Engineer: A phenylalanine on a helix stands out at this site on the target, an anti-sigma regulatory factor from Eubacteriales. The binder is a nanobody, and each chain is numbered sequentially, with no antibody scheme.

The target sequence is: MSGNFDEITINLPKKAEYLSFVRLTVSGLVSKIGFDIDTVEDIKVVVSEICSRIVSSDCDPNQYYDIKFKLYKDGFQAVFKVPHCLAQCLFEGDSGEFAKAIISSLTDEFSITCSDNCIITIGKNLGDSVNG

The starting nanobody is: EVQLVESGGGLVKPGGSLRLSCAASGFAVGDVPMAWFRQAPGKEREFVSAISPRGGTRYADSVKGRFTISRDNAKNSLYLQMNSLRAEDTAVYYCAAQVYNDDDLLENYWGQGTLVTVSS

A model of the two together, with the target as the first chain:
């Protein structure tokens, strides 16, 4: 993914009732890029999985979290900035390994990079997902 | 009530094949992520394979090319076709699913496991 992109950030309470809003938002944002419907659904699963884990975690006292969407001509990224404590517990255990396997199978990019905070990035390239 | 019941384990010689089944109830297998894990004696449970609702698959490096995950939505079942079996594949194999609860949060469910023994 390269070139110019539009960036959209949403700030959400850590409540399960807003996960359907996140999925609807993702659907609306990525439909313009030209992904087929199956790929749009895959992106929604990935973003919802990460949000679900953030919402359900007791590791972080924050009441809100951000999702940053980057919309490229040829791709999509979702970026989550989380504290170290939350990043450490989000993908622990067999449940976390299952989640990482699913995210990796549905995306072209999945990384967790830490400095002051941890950045979780998922990405999907248009060329790899086109069914015709 | 969500339940997962594995079957198809047994004794097989190296190089042989075996097909594991996981019968699911309480949800539709095509609507949720599902996976196979395994646990060899004295080791931690490890990832084997996963399938997404849309059919995307992932395999552990140790099983790529030998194992195939699939599902049958009409029978509400998950499968693992294991070919070219090796002694190191000996383990209890577990079926797993991530199912949304009433609060739209993911819960993990595990079967009781089925034993696969690869031995001469």
């Amino acid at each position: 993914m390269s070139g110019n992109f539009d960036e959209i950030t949403i700030n959400l309470p850590k409540k399960a009732e807003y996960l359907s809003f996140v999925r609807l938002t993702v659907s609306g944002l990525v439909s313009k890029i030209g992904f087929d419907i199956d790929t749009v659904e895959d992106i929604k699963v990935v973003v919802s999985e990460i949000c679900s884990r953030i919402v359900s975690s007791d590791c972080d006292p924050n009441q809100y979290y951000d999702i940053k969407f980057k919309l490229y001509k040829d791709g999509f990224q979702a970026v989550f900035k989380v504290p170290h404590c939350l990043a450490q517990c989000l993908f622990e255990g067999d449940s976390g390994e299952f989640a990482k396997a699913i995210i990796s199978s549905l995306t072209d990019e999945f990384s967790i990079t830490c400095s002051d905070n941890c950045i979780i990035t998922i990405g999907k390239n248009l060329g790899d997902s086109v069914n015709g | 009530e969500v339940q997962l019941v594995e079957s198809g384990g047994g004794l097989v010689k190296p190089g042989g094949s075996l097909r594991l089944s996981c019968a699911a109830s309480g949800f539709a297998v095509g609507d949720v992520p599902m996976a196979w894990f395994r646990q060899a004696p004295g080791k931690e449970r490890e990832f084997v394979s996963a399938i997404s609702p849309r059919g995307g698959t992932r395999y552990a490096d140790s099983v790529k090319g030998r194992f195939t995950i699939s599902r049958d939505n009409a029978k509400n079942s998950l499968y693992l076709q294991m070919n070219s079996l090796r002694a190191e594949d000996t383990a209890v194999y577990y079926c797993a699913a991530q199912v949304y609860n009433d609060d739209d949060l993911l819960e993990n469910y595990w079967g009781q496991g089925t034993l696969v023994t690869v031995s001469s």

How do the two meet?

Analyst: Every structure and binding effect here is computed, and none is measured. That phenylalanine is target F98, surrounded by binder P33, A35, F37, A96 and Q98. The binder's CDR2 reaches target D42, S104 and L106, its CDR3 reaches target A16, R23, S48 and S52, and its framework R45 forms a salt bridge with target D94.

Engineer: What does I51V+R58K do in the binder's CDR2?

Analyst: It is predicted to be harmless, with no real gain, so the starting design stays. Binder I51 grazes target I102, while the smaller valine has no lasting contact. Binder R58 lies against target A101 and S104 and hydrogen bonds to S104, whereas lysine keeps the charge and rests on target S105. That hydrogen bond seems dispensable here.

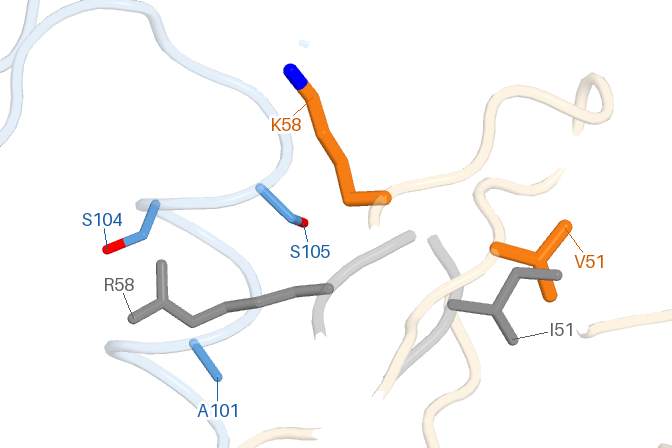
I51V+R58K is shown near target A101, S104 and S105, with old side chains gray, new ones orange and target residues blue. Only one of the repeated predictions is pictured each time, with dashes for its possible hydrogen bonds; only those that persist from model to model count as bonds in the text.

Engineer: And A97V+D104Y, in CDR3?

Analyst: The predicted effect is negative. Binder position 97 only brushes target F98 with either side chain. Binder D104 forms a salt bridge with target R23, and tyrosine leans on that arginine without pairing with its charge. Binder Y100 gains contact with target V45. The lost salt bridge is the likelier cost, though the two mutations are not separated.

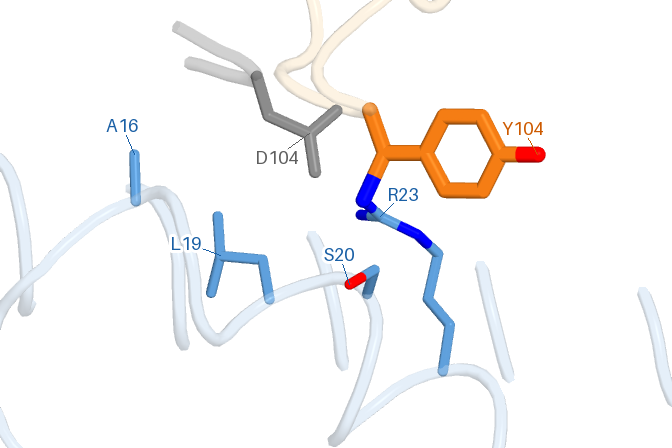
D104Y is shown with target A16, L19, S20 and R23.

Engineer: How does Q98Y+D104Q fare?

Analyst: This variant is predicted to be harmful. Beforehand, binder Q98 sits against target F98 and binder D104 pairs with target R23. The variant cannot be placed reliably on the target, so its contacts are unknown. A bulky ring beside F98 or the loss of the negative charge could be responsible.

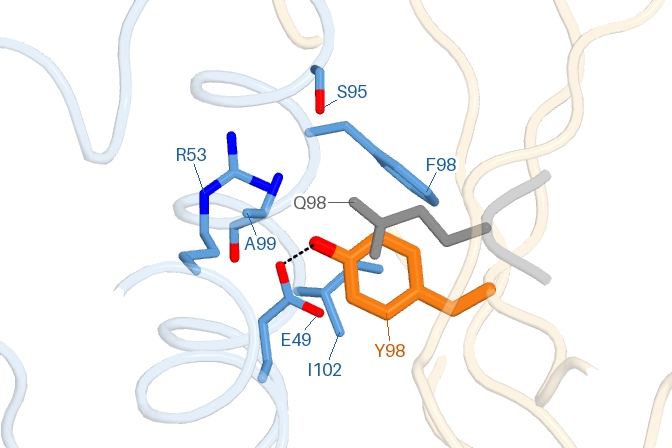
Q98Y is shown among target E49, R53, S95, F98, A99 and I102.

Engineer: What about Q98I+Y100S?

Analyst: Its predicted effect is negative. Binder I98 keeps the contact with target F98 and adds target I102, but the short serine loses the hydrogen bond from binder Y100 to target S48. Binder R45, S52 and R54 also lose their packing against target D94, L106 and D42, respectively. One added hydrophobic contact apparently cannot offset the wider loosening.

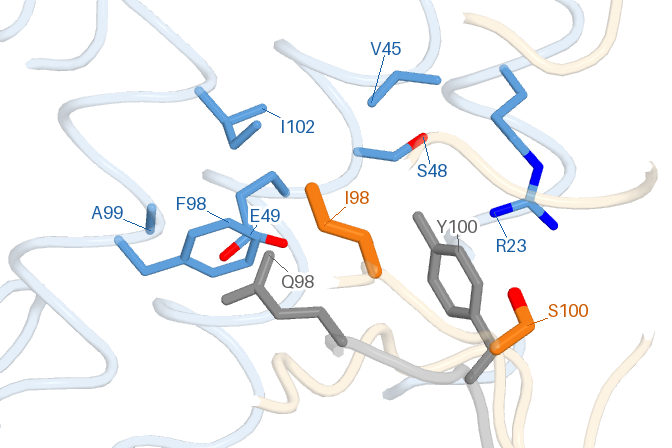
Q98I+Y100S is shown with target residues including S48, E49, F98 and I102.

Engineer: What happens with T57Y?

Analyst: It is predicted to be roughly neutral and is not carried forward. In CDR2, binder T57 skims target S105, while tyrosine reaches target N131, near the chain's end. Elsewhere, binder N108 loses its hydrogen bond to target S95, so gain and loss may cancel.

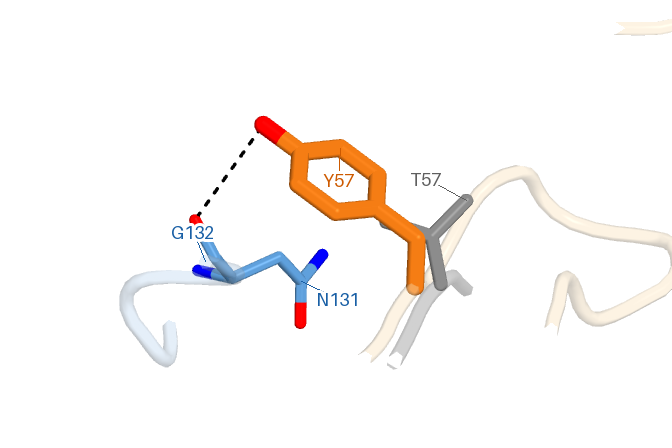
T57Y is shown beside target N131 and G132.

Engineer: And Y100F+L106G?

Analyst: The pair is predicted to be harmful. Phenylalanine lacks the hydroxyl of binder Y100, which hydrogen bonds to target S48. Binder L106 rests on target E49, and its backbone bonds to target S52; glycine removes the side chain and makes the loop more flexible. Either change could matter, but the variant's placement is too uncertain to say what survives.

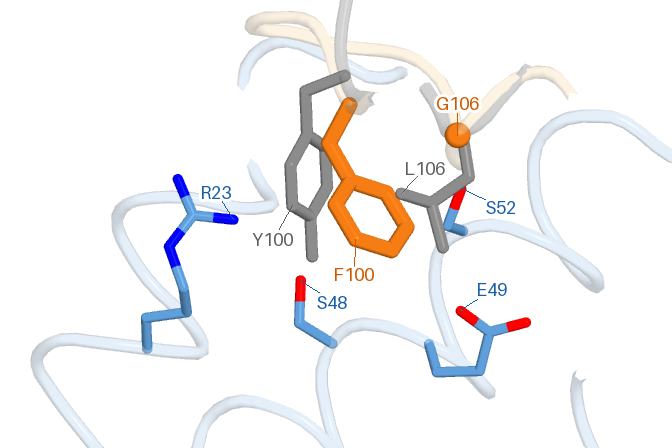
Y100F+L106G is laid onto the earlier design's pose, near target R23, S48, E49 and S52.

Engineer: What does L105F do?

Analyst: The predicted effect is strongly negative. Binder L105, in CDR3, fits against target A16 and S52, and with phenylalanine no dependable arrangement of the complex emerges. This single mutation suggests that the spot suits a branched aliphatic side chain and has trouble accommodating a larger, rigid ring.

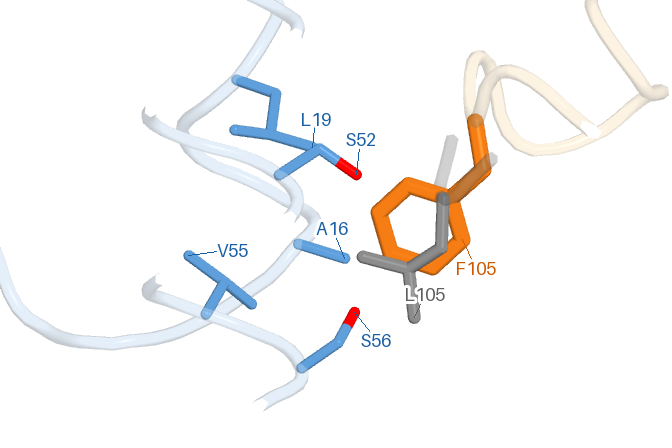
L105F is shown among target A16, L19, S52, V55 and S56.

Engineer: How about Y100R+N108T?

Analyst: It is predicted to be helpful and becomes the best design so far. Binder R100 keeps the hydrogen bond to target S48. Binder T108 keeps the one to target S95 and shifts its packing from S95 to target F98, a plausible partner for threonine's methyl group. Binder L106 also gains packing against target S52. However, R100 comes close to the like charge of target R23, so the contacts do not explain why arginine would suit, and neither mutation can take sole credit.

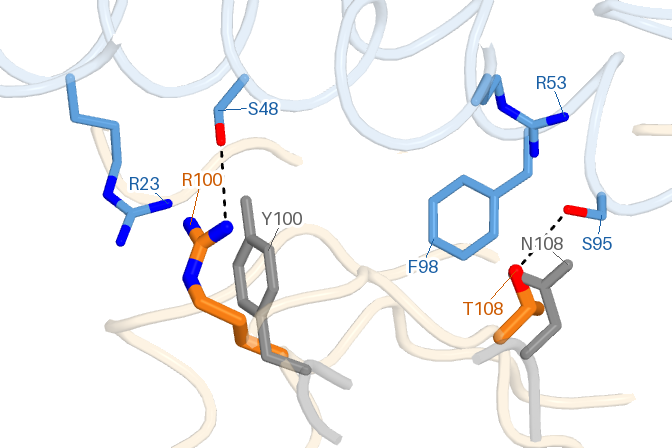
Y100R+N108T is shown with target R23, S48, R53, S95 and F98.

Engineer: On that background, what does T57N+A97Y do?

Analyst: The pair is predicted to be harmless but no improvement, and it is left behind. Binder N57 gives up threonine's faint touch on target S105, and binder Y97, despite its size, stays as marginal to target F98 as alanine. Binder R58 gains contact with target A101, while binder L105 and L106 lose packing on target V55 and S52. Neither mutated side chain appears central to the interface.

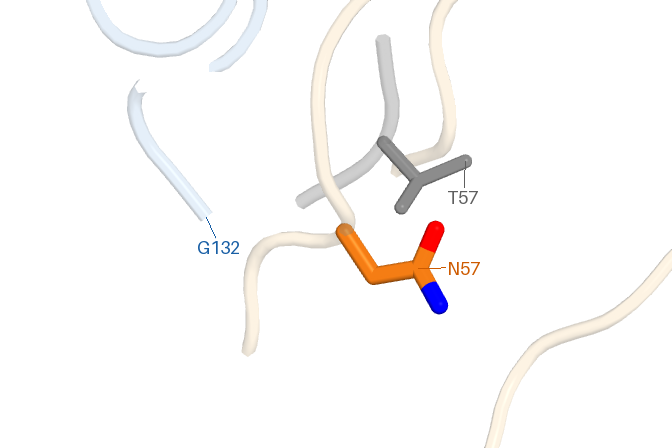
T57N is shown near target G132.

Engineer: And I51M+R58E?

Analyst: The predicted effect is positive, making this the best design so far. Binder M51 only grazes target I102, as isoleucine does. In the preceding design, binder R58 lies against target S104 and S105; glutamate lies against target A101 and S105 and hydrogen bonds to the S105 backbone. Binder F37 loses contact with target E97. A carboxylate is a good hydrogen bond acceptor, which may explain the gain, although methionine could contribute indirectly.

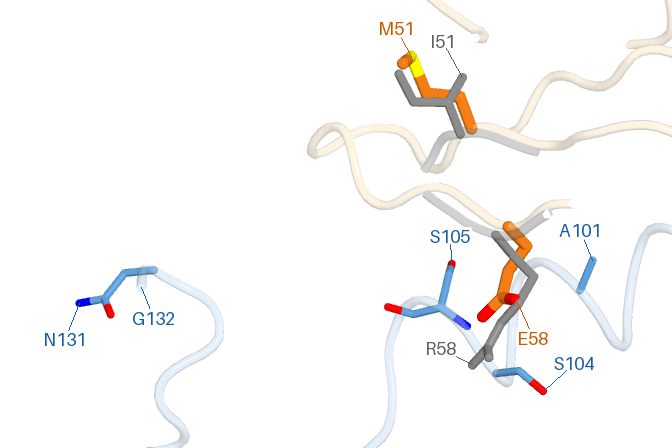
I51M+R58E is shown with target A101, S104, S105, N131 and G132.

Engineer: What comes of G56A?

Analyst: This mutation is predicted to be helpful and joins the best design so far. Binder G56, in CDR2, hardly reaches target S105, whereas alanine settles against it. The added methyl probably fills a small gap, and it may also steady the loop.

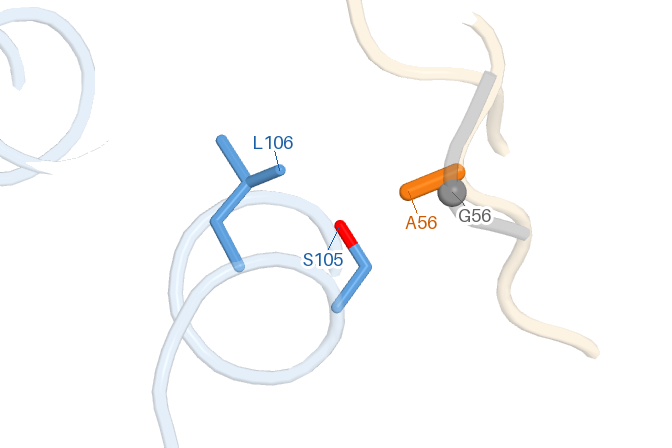
G56A is shown beside target S105 and L106.

Engineer: What about P33L, in CDR1?

Analyst: It is predicted to be very harmful. Binder P33 rests on target F98 and I102. Leucine keeps both and adds target V45, and binder Q98 gains a hydrogen bond to target E49. Yet binder F37, S52 and A56 lose their contacts with target D94, L106 and S105, respectively. The larger side chain may shift the nanobody's seating, or the loop may need proline's rigidity.

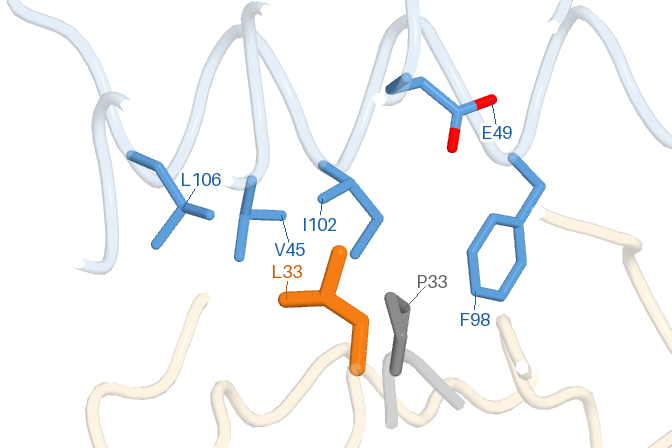
P33L is shown among target V45, E49, F98, I102 and L106.

Engineer: How does A96V+R100S compare?

Analyst: Its predicted effect is large and negative. Binder V96 still meets target F98, but S100 has no stable contact where binder R100 lies along target R23. Binder P33, F37 and A56 come away from target F98, D94 and S105, despite new contacts elsewhere with target V45, E49 and S95. Valine may crowd F98, serine may be too short, or both.

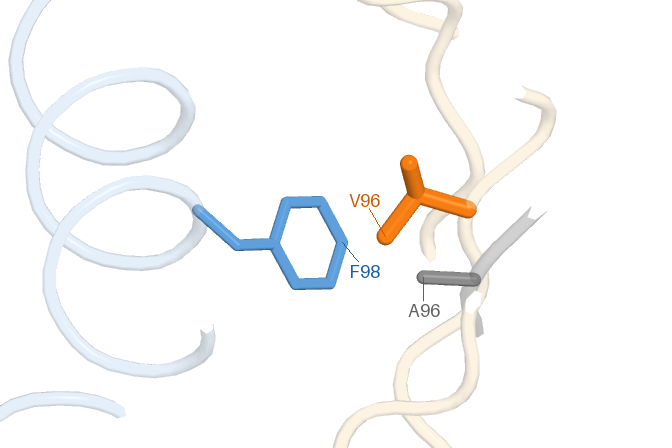
A96V is shown next to target F98.

Engineer: And R100W alone?

Analyst: That is predicted to be very harmful. Binder R100 contacts target R23, while tryptophan sits against target S48 instead. Removing the like-charge pairing therefore brings no net benefit. Arginine's length and flexible, polar character may fit better than a broad ring, though the contacts alone do not account for so large an effect.

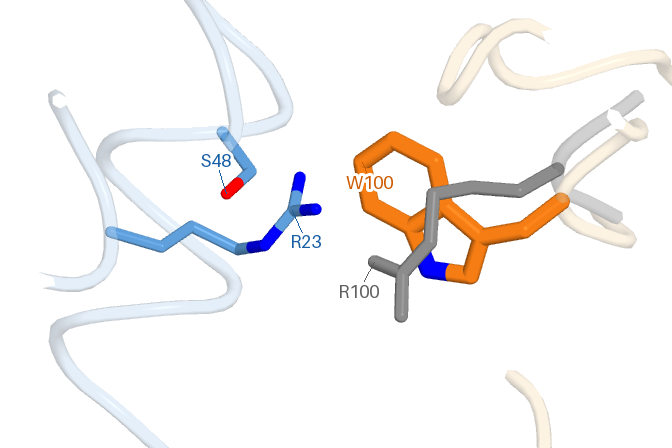
R100W is shown with target R23 and S48.

Engineer: What does A35L+R100Y do?

Analyst: The predicted effect is strongly negative. Binder A35 sits against target F98 and binder R100 against target R23, but the variant has no trustworthy placement to compare. Leucine may overfill the space beside F98. Tyrosine is compatible with a defined interface in the starting design, which casts suspicion on leucine, though losing arginine may cost something too.

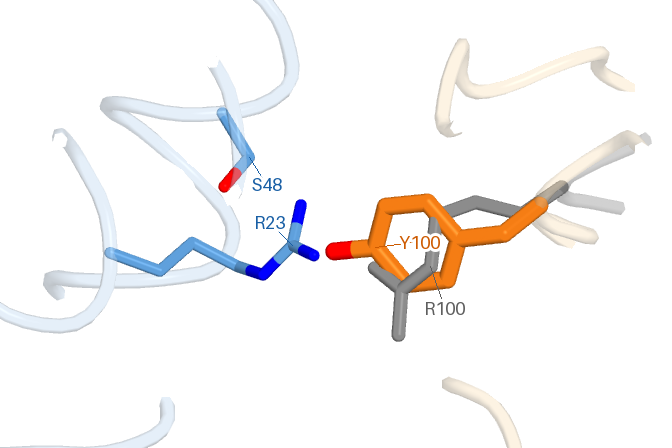
R100Y is shown near target R23 and S48.

Engineer: And P33I+A97W?

Analyst: This pair is predicted to be very harmful. Binder I33 retains proline's contacts with target F98 and I102, and binder W97, like alanine, only skims F98. Binder W110 gains contact with F98, but binder F37, A56 and E58 lose target D94, S105 and A101, respectively. The resemblance to P33L points toward the loss of proline, although tryptophan's bulk cannot be excluded.

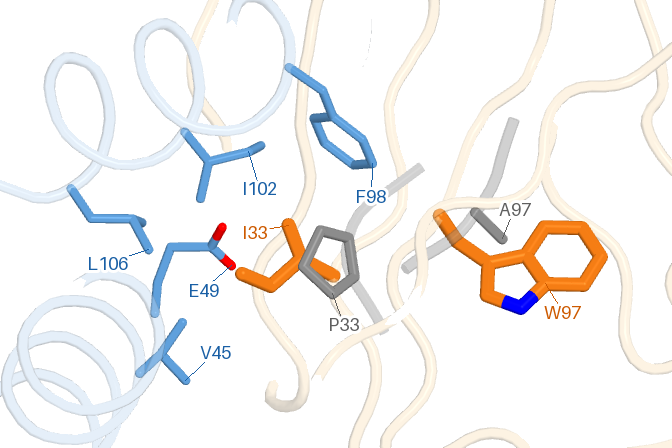
P33I+A97W is shown with target V45, E49, F98, I102 and L106.

Engineer: Which design comes out best overall?

Analyst: The one carrying I51M+G56A+R58E+Y100R+N108T. It is predicted to be far better than the start, and its interface is modelled with confidence.

Its sequence is: EVQLVESGGGLVKPGGSLRLSCAASGFAVGDVPMAWFRQAPGKEREFVSAMSPRGATEYADSVKGRFTISRDNAKNSLYLQMNSLRAEDTAVYYCAAQVRNDDDLLETYWGQGTLVTVSS

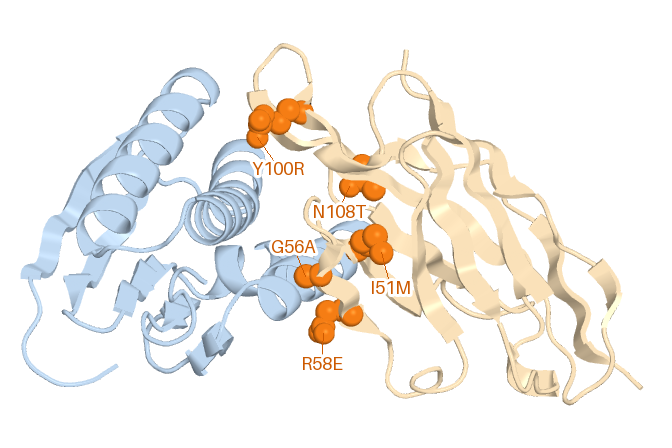
The whole final complex is shown with the target pale blue, the binder pale orange and side chains that differ from the start as orange spheres.

Engineer: So what does this target want from a binder?

Analyst: The predictions favor a close fit around target F98, made by binder P33, A35, F37, A96, Q98 and T108. Proline at 33 and alanine at 35 and 96 look worth keeping: every variant that enlarges them fares far worse, though only P33L appears alone. Nearby, binder R45 supplies a positive partner for target D94, and the rings of binder W110 and F47 cover target D94 and A101.

In CDR2, they favor alanine at binder 56 against target S105 and, in company with M51, glutamate at 58, while binder R54 pairs with target D42. In CDR3, they favor arginine at binder 100, a negative charge at 104 facing target R23, and leucines at 105 and 106. Binder 57 appears tolerant.

They argue against bulkier side chains around target F98, tryptophan at binder 100 and phenylalanine at binder 105. On the weaker evidence of paired mutations, they also discourage shortening binder 100 or 106 and neutralizing binder 104. An added local contact is expected to be worth little when other parts of the interface pull away.